# Mutating a minibinder against a LuxR family regulator

A tryptophan is the bulkiest residue at this site on a LuxR family transcriptional regulator from Methylotenera, where nonpolar and charged side chains line helices and loops.

Target sequence: MESAREFRLNNRESQAKEAQVRLFNSLGAALFETGWNTDSPQYLLELIAAYIAAEHGIIATESAGKLNIVATKGQTLPQGTRVPMLGIFASLLKYPVKFKAHQYQGSMFWTYTPSDADQEYLIPIAIGQQSVGLIALSGQNLQLSPHELITLQSISGILGLALKQASSMSAEDKDLTVIEHLTPREREVFALLPSGLSNRELATKLGISAGTVKIHVERVLSKLNLRDRTQAAVKAYELGYRA

Starting 75-residue binder: MTKEESYELQIDFLEEDIFPIVDASKGNPEFGKKFLRNLFKDGGFTDPDNDSIFTKEEVEEMRELLEEYIERRSQ

This is the structural model for those sequences.
């Protein structure tokens, strides 16, 4: 009895380790043969989905204040769809250390409503404290072991490094281009960010609501590809807007 | 906020952030139905600091506009 139970447990652990080795070997072989390219996220999602038997999945990257879907499995939205960072997505990307690979139910990506038996996992793609995207996985009766969650966190780290390297470009050229595309209101808000005024104080100064100020700040962050208000304030200060 | 400022903000939000998702679904009616339900179920209009971007009234107005848009795209 005990030896039969021990045999089954050891066999399950061996199968899990073999599956993990296959996942990393397949990823490593693809990177060696072709490097990271525009097809790599889709290939990685298929490897992950096979590893954990997920029926549905997305890989999305943060770009200009939105999540850009770069890989998808088993759902309606195609690659290239841009999804706003609202609700749980905003929280996950702003506070990735607080939100690791873990169960959630009912995000707005999916064309189905999970039952109590269905699980959704949202896994941040982060480099240190900076989020660069997310992996979303779901399926009927999907239950990730602690080992599987750690493996997906490791994959997320590798993906984060690959995405950062692929997206390198001159920040100065980008600044000159996108600052010209700020609207007059966005520029007014941007110019005042080094002052440290709250949204309410900015709203009073500009004669608009605090909610409107918040939207303009988010649009500035999106257009300048900046992570948060502090980065925007620093950028404005560097560009000569001194309150 | 003036009613005109509120309406402009609602339209900008829908046109820039929401309607493109419906368009990406290419008029799939099952997607549209579920997207409408899920978007308003869990407060999809809050940020991570829990400030509501819109009032309850504004959210309901946007819900009606979105429902109409989904219907047009499914035809």
């Amino acid at each position: 009895m005990e030896s039969a139970r021990e045999f089954r447990l050891n066999n399950r652990e061996s199968q899990a380790k073999e599956a993990q080795v296959r996942l990393f070997n397949s990823l490593g072989a693809a990177l060696f043969e072709t490097g990271w390219n525009t097809d790599s996220p889709q290939y990685l999602l298929e490897l992950i989905a096979a590893y954990i038997a997920a029926e549905h999945g997305i890989i999305a990257t943060e770009s200009a204040g939105k999540l850009n879907i770069v890989a998808t499995k088993g759902q309606t939205l195609p690659q290239g769809t841009r999804v706003p960072m609202l609700g749980i997505f905003a929280s996950l990307l702003k506070y990735p250390v607080k939100f690791k690979a873990h169960q959630y139910q009912g995000s707005m990506f999916w064309t189905y409503t999970p039952s109590d038996a269905d699980q959704e996992y949202l896994i941040p793609i982060a480099i240190g404290q900076q989020s660069v995207g997310l992996i979303a996985l779901s399926g009927q009766n999907l239950q990730l072991s602690p080992h599987e969650l750690i493996t997906l966190q490791s994959i997320s780290g590798i993906l984060g490094l690959a995405l950062k390297q692929a997206s390198s470009m001159s920040a100065e050229d980008k600044d000159l281009t996108v600052i010209e595309h700020l609207t007059p209101r966005e520029r007014e808000v941007f110019a005042l960010l080094p002052s440290g005024l709250s949204n309410r104080e900015l709203a009073t100064k500009l004669g608009i609501s605090a909610g409107t100020v918040k939207i303009h700040v988010e649009r500035v962050l999106s257009k300048l590809n900046l992570r948060d208000r502090t980065q925007a304030a620093v950028k404005a200060y560097e560009l000569g807007y001194r309150a | 906020m003036t009613k005109e400022e509120s309406y402009e903000l609602q339209i900008d939000f829908l046109e820039e952030d929401i309607f493109p998702i419906v368009d990406a679904s290419k008029g799939n009616p099952e997607f549209g139905k579920k997207f409408l339900r899920n978007l308003f179920k869990d407060g999809g209009f809050t940020d991570p600091d829990n400030d509501s971007i819109f009032t309850k009234e504004e959210v309901e107005e946007m819900r009606e506009l979105l429902e109409e848009y989904i219907e047009r795209r499914s035809q």

Every structure, and every gain, loss or tie, is estimated by computation rather than measured. Each variant carries binder mutations and is compared with its parent, the best design so far, which changes only where stated.

## F35Y

What does a hydroxyl on helix 2's F35 do?

Result: F35Y ranks worse. Phenylalanine grazes target M108, whereas tyrosine finds no lasting partner. Binder M1 gains contact with target I215, but binder T46 loses its backbone hydrogen bond to target G87.

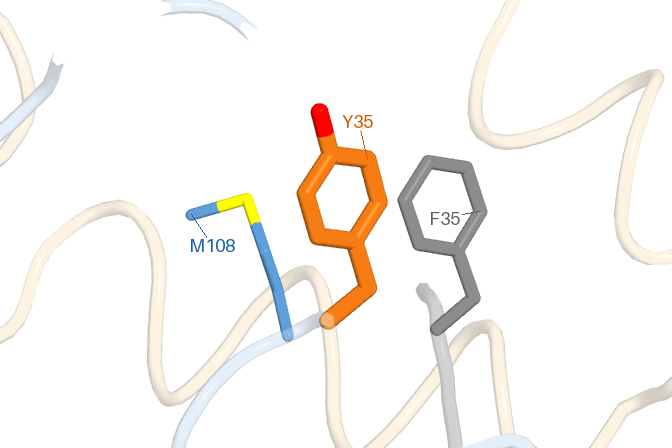
F35Y beside target M108, with the old side chain gray, the new orange and the target blue. In every panel, a dashed line is a polar contact in that particular model; only those that persist from model to model count as bonds in the text.

## G44W, F45I, P48T and I53M

How do these four loop mutations fare together?

Result: The variant ranks better and becomes the parent. G44 only brushes target L86, while tryptophan spreads across target L86 through F89, G106, S107 and F109. T48 gives up proline's contacts with target A90, S91 and K94, and binder positions 45 and 53 touch little before or after. Burying the large ring plausibly helps, though no mutation is isolated.

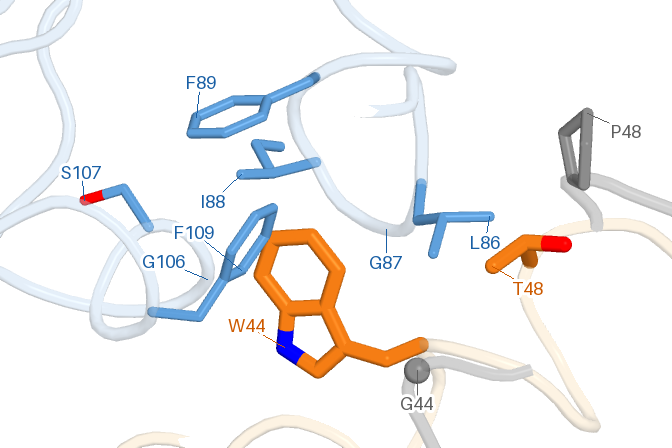
G44W and P48T with target L86 through F89 and F109.

## I21V

Does trimming a carbon from helix 1's I21 matter?

Result: I21V ranks about the same and is not kept. Valine loses target P84 but still meets target L77 and V83, apparently preserving enough nonpolar contact.

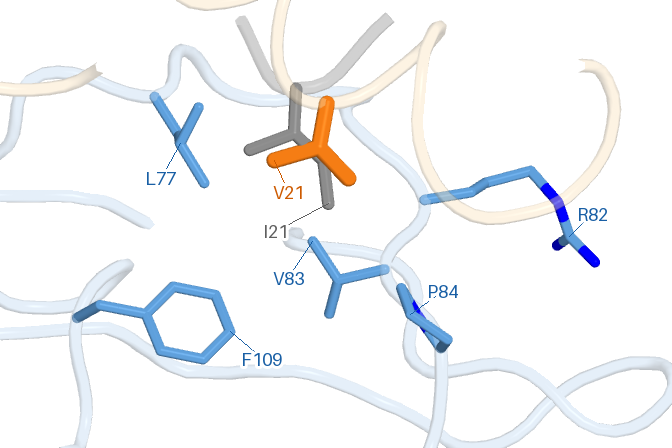
I21V near target L77, V83 and P84.

## N38L

What if helix 2's polar N38 becomes leucine?

Result: N38L ranks worse. Leucine reaches target G106 and M108, where asparagine has no consistent contact. However, binder E16 loses salt bridges to target R219 and K223, which may outweigh the added packing.

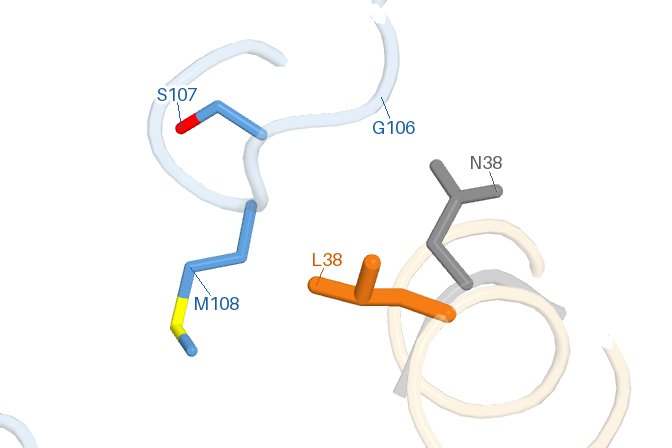
N38L with target G106, S107 and M108.

## A24S

How does serine compare with alanine in helix 1?

Result: A24S ranks far worse. Alanine rests against target T81, while the variant cannot be placed reliably. A hydroxyl may be costly to bury here, but no new contacts are available to confirm this.

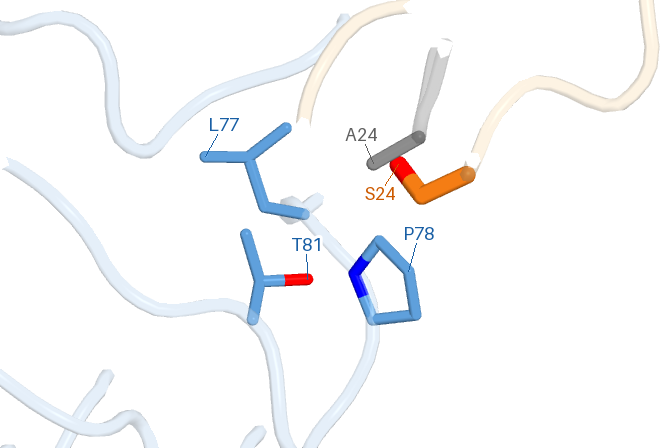
A24S near target L77, P78 and T81.

## T48A

What follows from shrinking loop residue T48?

Result: Ranking far better, T48A becomes the parent. Threonine has no stable partner, but alanine nestles against target A90 and K94. Binder I18 and I21 also gain target W110, and binder E30 gains target T113. The small methyl probably lets the binder settle closer.

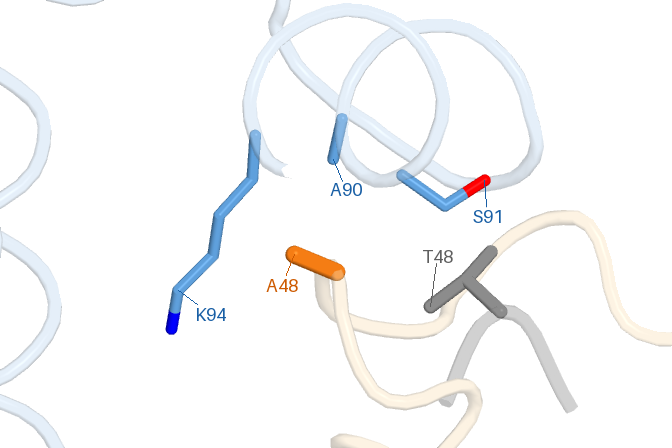
T48A with target A90, S91 and K94, the old binder overlaid on the new pose.

## I21T

What does a polar branched side chain do at binder position 21?

Result: I21T ranks far worse. Isoleucine touches target L77, V83, P84 and W110, of which threonine keeps only L77. Binder D17 also loses its salt bridge to target K66. Since similarly sized valine is tolerated in the earlier parent, polarity is the likely problem.

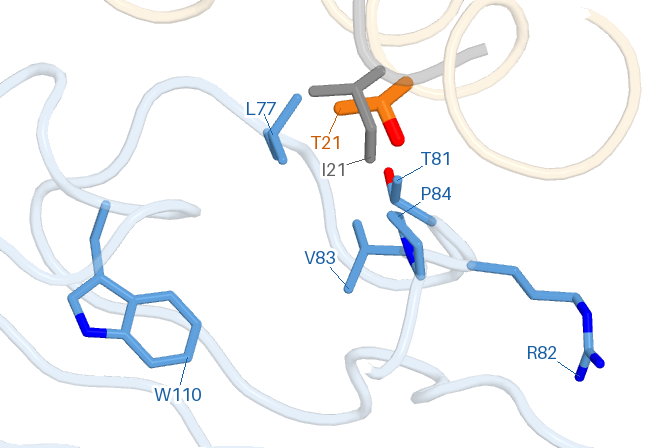
I21T among target L77, V83, P84 and W110.

## L9V, E16K, D17S and I21A

What happens when helix 1 changes in both bulk and charge?

Result: The combination ranks far worse, with no dependable pose. In the parent, L9 lies against target T212 and I215, I21 fills its nonpolar patch, and E16 and D17 together pair with target K66, R219 and K223. Reduced packing and charge repulsion could both contribute.

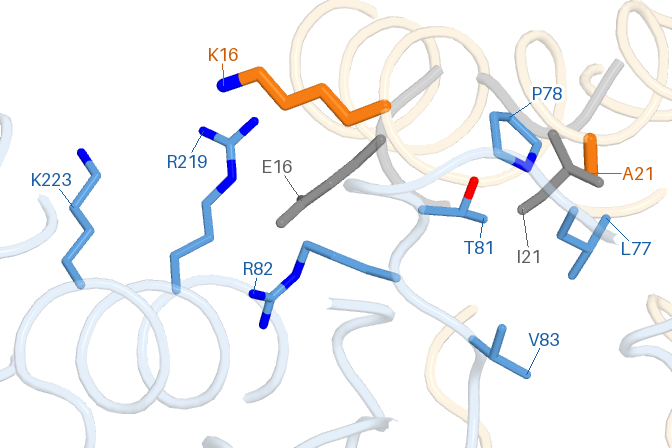
I21A and E16K with target L77, V83, R219 and K223.

## N28H, F31Q, K34H and T46Y

How do these mutations in and around helix 2 fare?

Result: Together they rank far worse. F31 spans target T76, L77 and W110 through Y112, whereas glutamine retains only T111. H28 moves from target T76 to T111, H34 loses the hydrogen bond to target P114, and Y46 keeps its backbone bond. Losing the aromatic ring at 31 is one plausible cause.

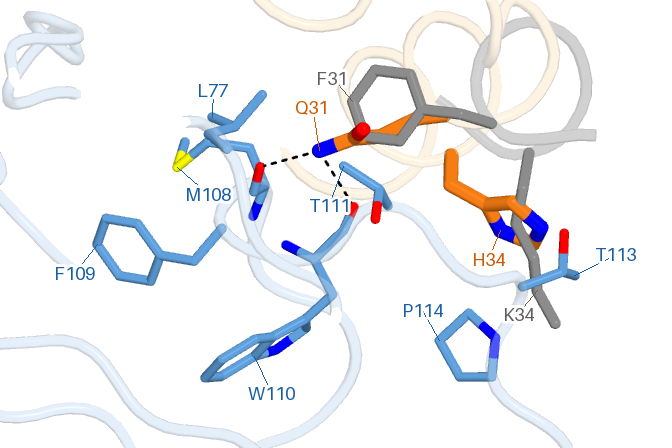
F31Q and K34H near target L77, W110, T111 and P114.

## I21N, E30N, T46S and A48L

What if two helix positions become asparagine while the loop also changes?

Result: This variant ranks far worse, and its placement is uncertain. The replaced residues contact the target around V83, T113, G87 and A90, respectively. An amide in I21's nonpolar surroundings is suspect, but the effects cannot be separated.

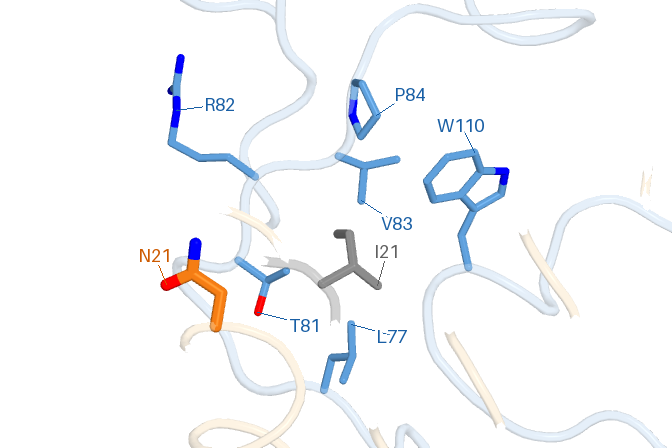
I21N with target L77, V83 and W110, the variant overlaid on the earlier pose.

## F31Q, F35L, W44M and D49F

What comes of removing three aromatics and adding one elsewhere?

Result: The design ranks far worse, and its pose shifts. Binder positions 31, 35 and 44 all lose target W110, with methionine holding only target L86. F49 forfeits aspartate's salt bridge to target K94 and hydrogen bond to target Y95. Any of these losses may matter.

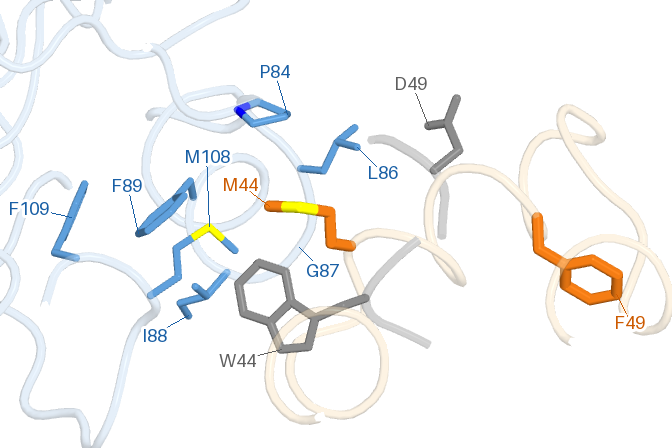
W44M and D49F with target L86 through F89 and F109.

## A48L

How does leucine alone compare at loop position 48?

Result: A48L ranks far worse. Leucine keeps target A90 but loses K94, the binder shifts, and its I21 leaves target L77. Because both side chains are nonpolar, size seems to be the issue.

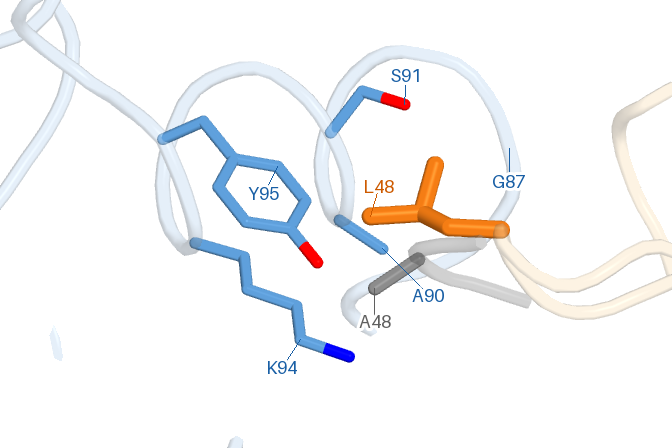
A48L beside target A90, K94 and Y95.

## K34R, W44G, E58Q and V59K

What if glycine returns to the loop alongside three helix mutations?

Result: The set ranks far worse. Glycine retains none of tryptophan's broad contact. R34 adds a salt bridge to target D116, while binder positions 58 and 59 in helix 3 stay off the interface. The missing ring is the likeliest explanation.

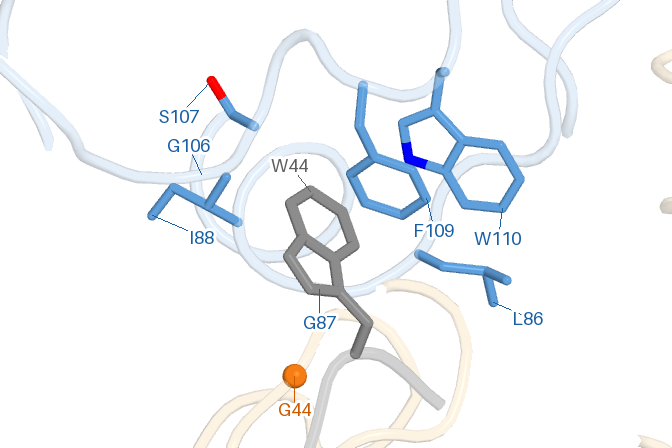
W44G with target L86, I88, F109 and W110.

## L9M, D17F, F35I and T46I

How do four nonpolar replacements across the interface perform?

Result: They rank far worse, leaving no trustworthy pose. Phenylalanine cannot reproduce D17's salt bridges to target K66 and R219. Altering L9 against target I215, F35 against target F109 and W110, or T46 beside target G87 may add to the cost.

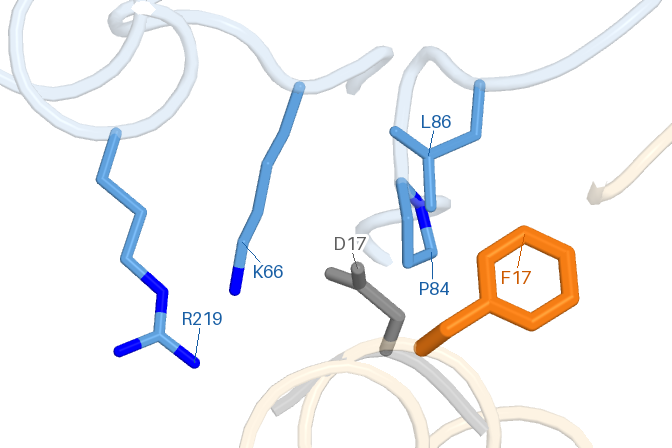
D17F near target K66, P84, L86 and R219.

## M1D, D17N, K34L and W44Y

What does tyrosine at binder position 44 do alongside three charge changes?

Result: The variant ranks far worse. Though aromatic, Y44 makes no persistent contact. N17 loses aspartate's salt bridges, L34 loses the hydrogen bond to target P114, and binder position 1 remains marginal. Several losses probably combine.

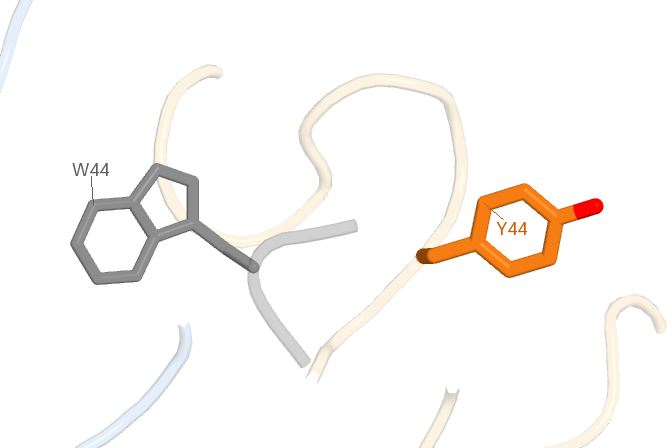
W44Y, the old binder overlaid on the new pose, with no target residue near enough to draw.

## N28S

What if N28, between the binder's first two helices, is shortened?

Result: N28S ranks worse. Asparagine touches target T76, which serine seems too short to reach. Binder I18 and I21 also lose target W110.

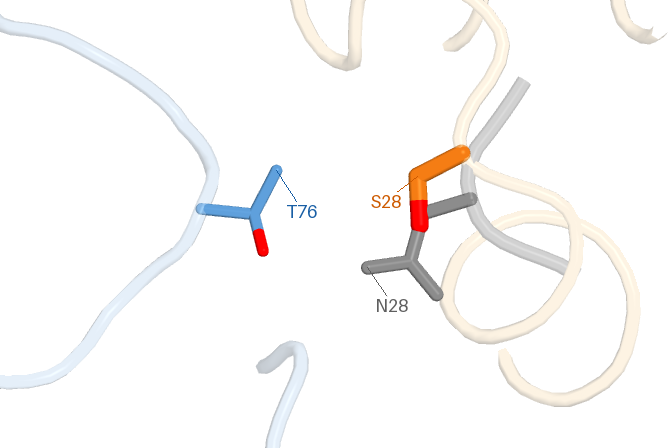
N28S beside target T76.

## What does this target want from a binder?

The best design carries G44W, F45I, P48A and I53M. It ranks far better than the start and has a confidently predicted interface.

Final sequence: MTKEESYELQIDFLEEDIFPIVDASKGNPEFGKKFLRNLFKDGWITDADNDSMFTKEEVEEMRELLEEYIERRSQ

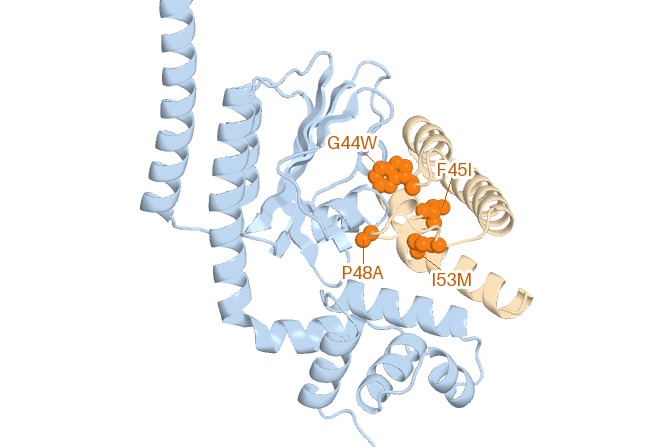
The final complex, target pale blue and binder pale orange, with side chains that differ from the start as orange spheres.

The predictions favor a nonpolar cluster around target W110: an aliphatic side chain at binder position 21, phenylalanines at 31 and 35, and tryptophan at 44, which also covers target L86 through F89. They favor alanine at binder positions 24 and 48, and asparagine at 28 and 38.

Around this core, binder E16 and D17 meet target K66, R219 and K223, while binder D49 pairs with target K94. Support for these acids, F31 and W44 comes only from modelled contacts and combined mutations.

The predictions disfavor polarity at binder positions 21 and 24, a hydroxyl at 35 and bulk at 48. A new contact is not enough by itself, since several variants gain one while losing others and rank worse.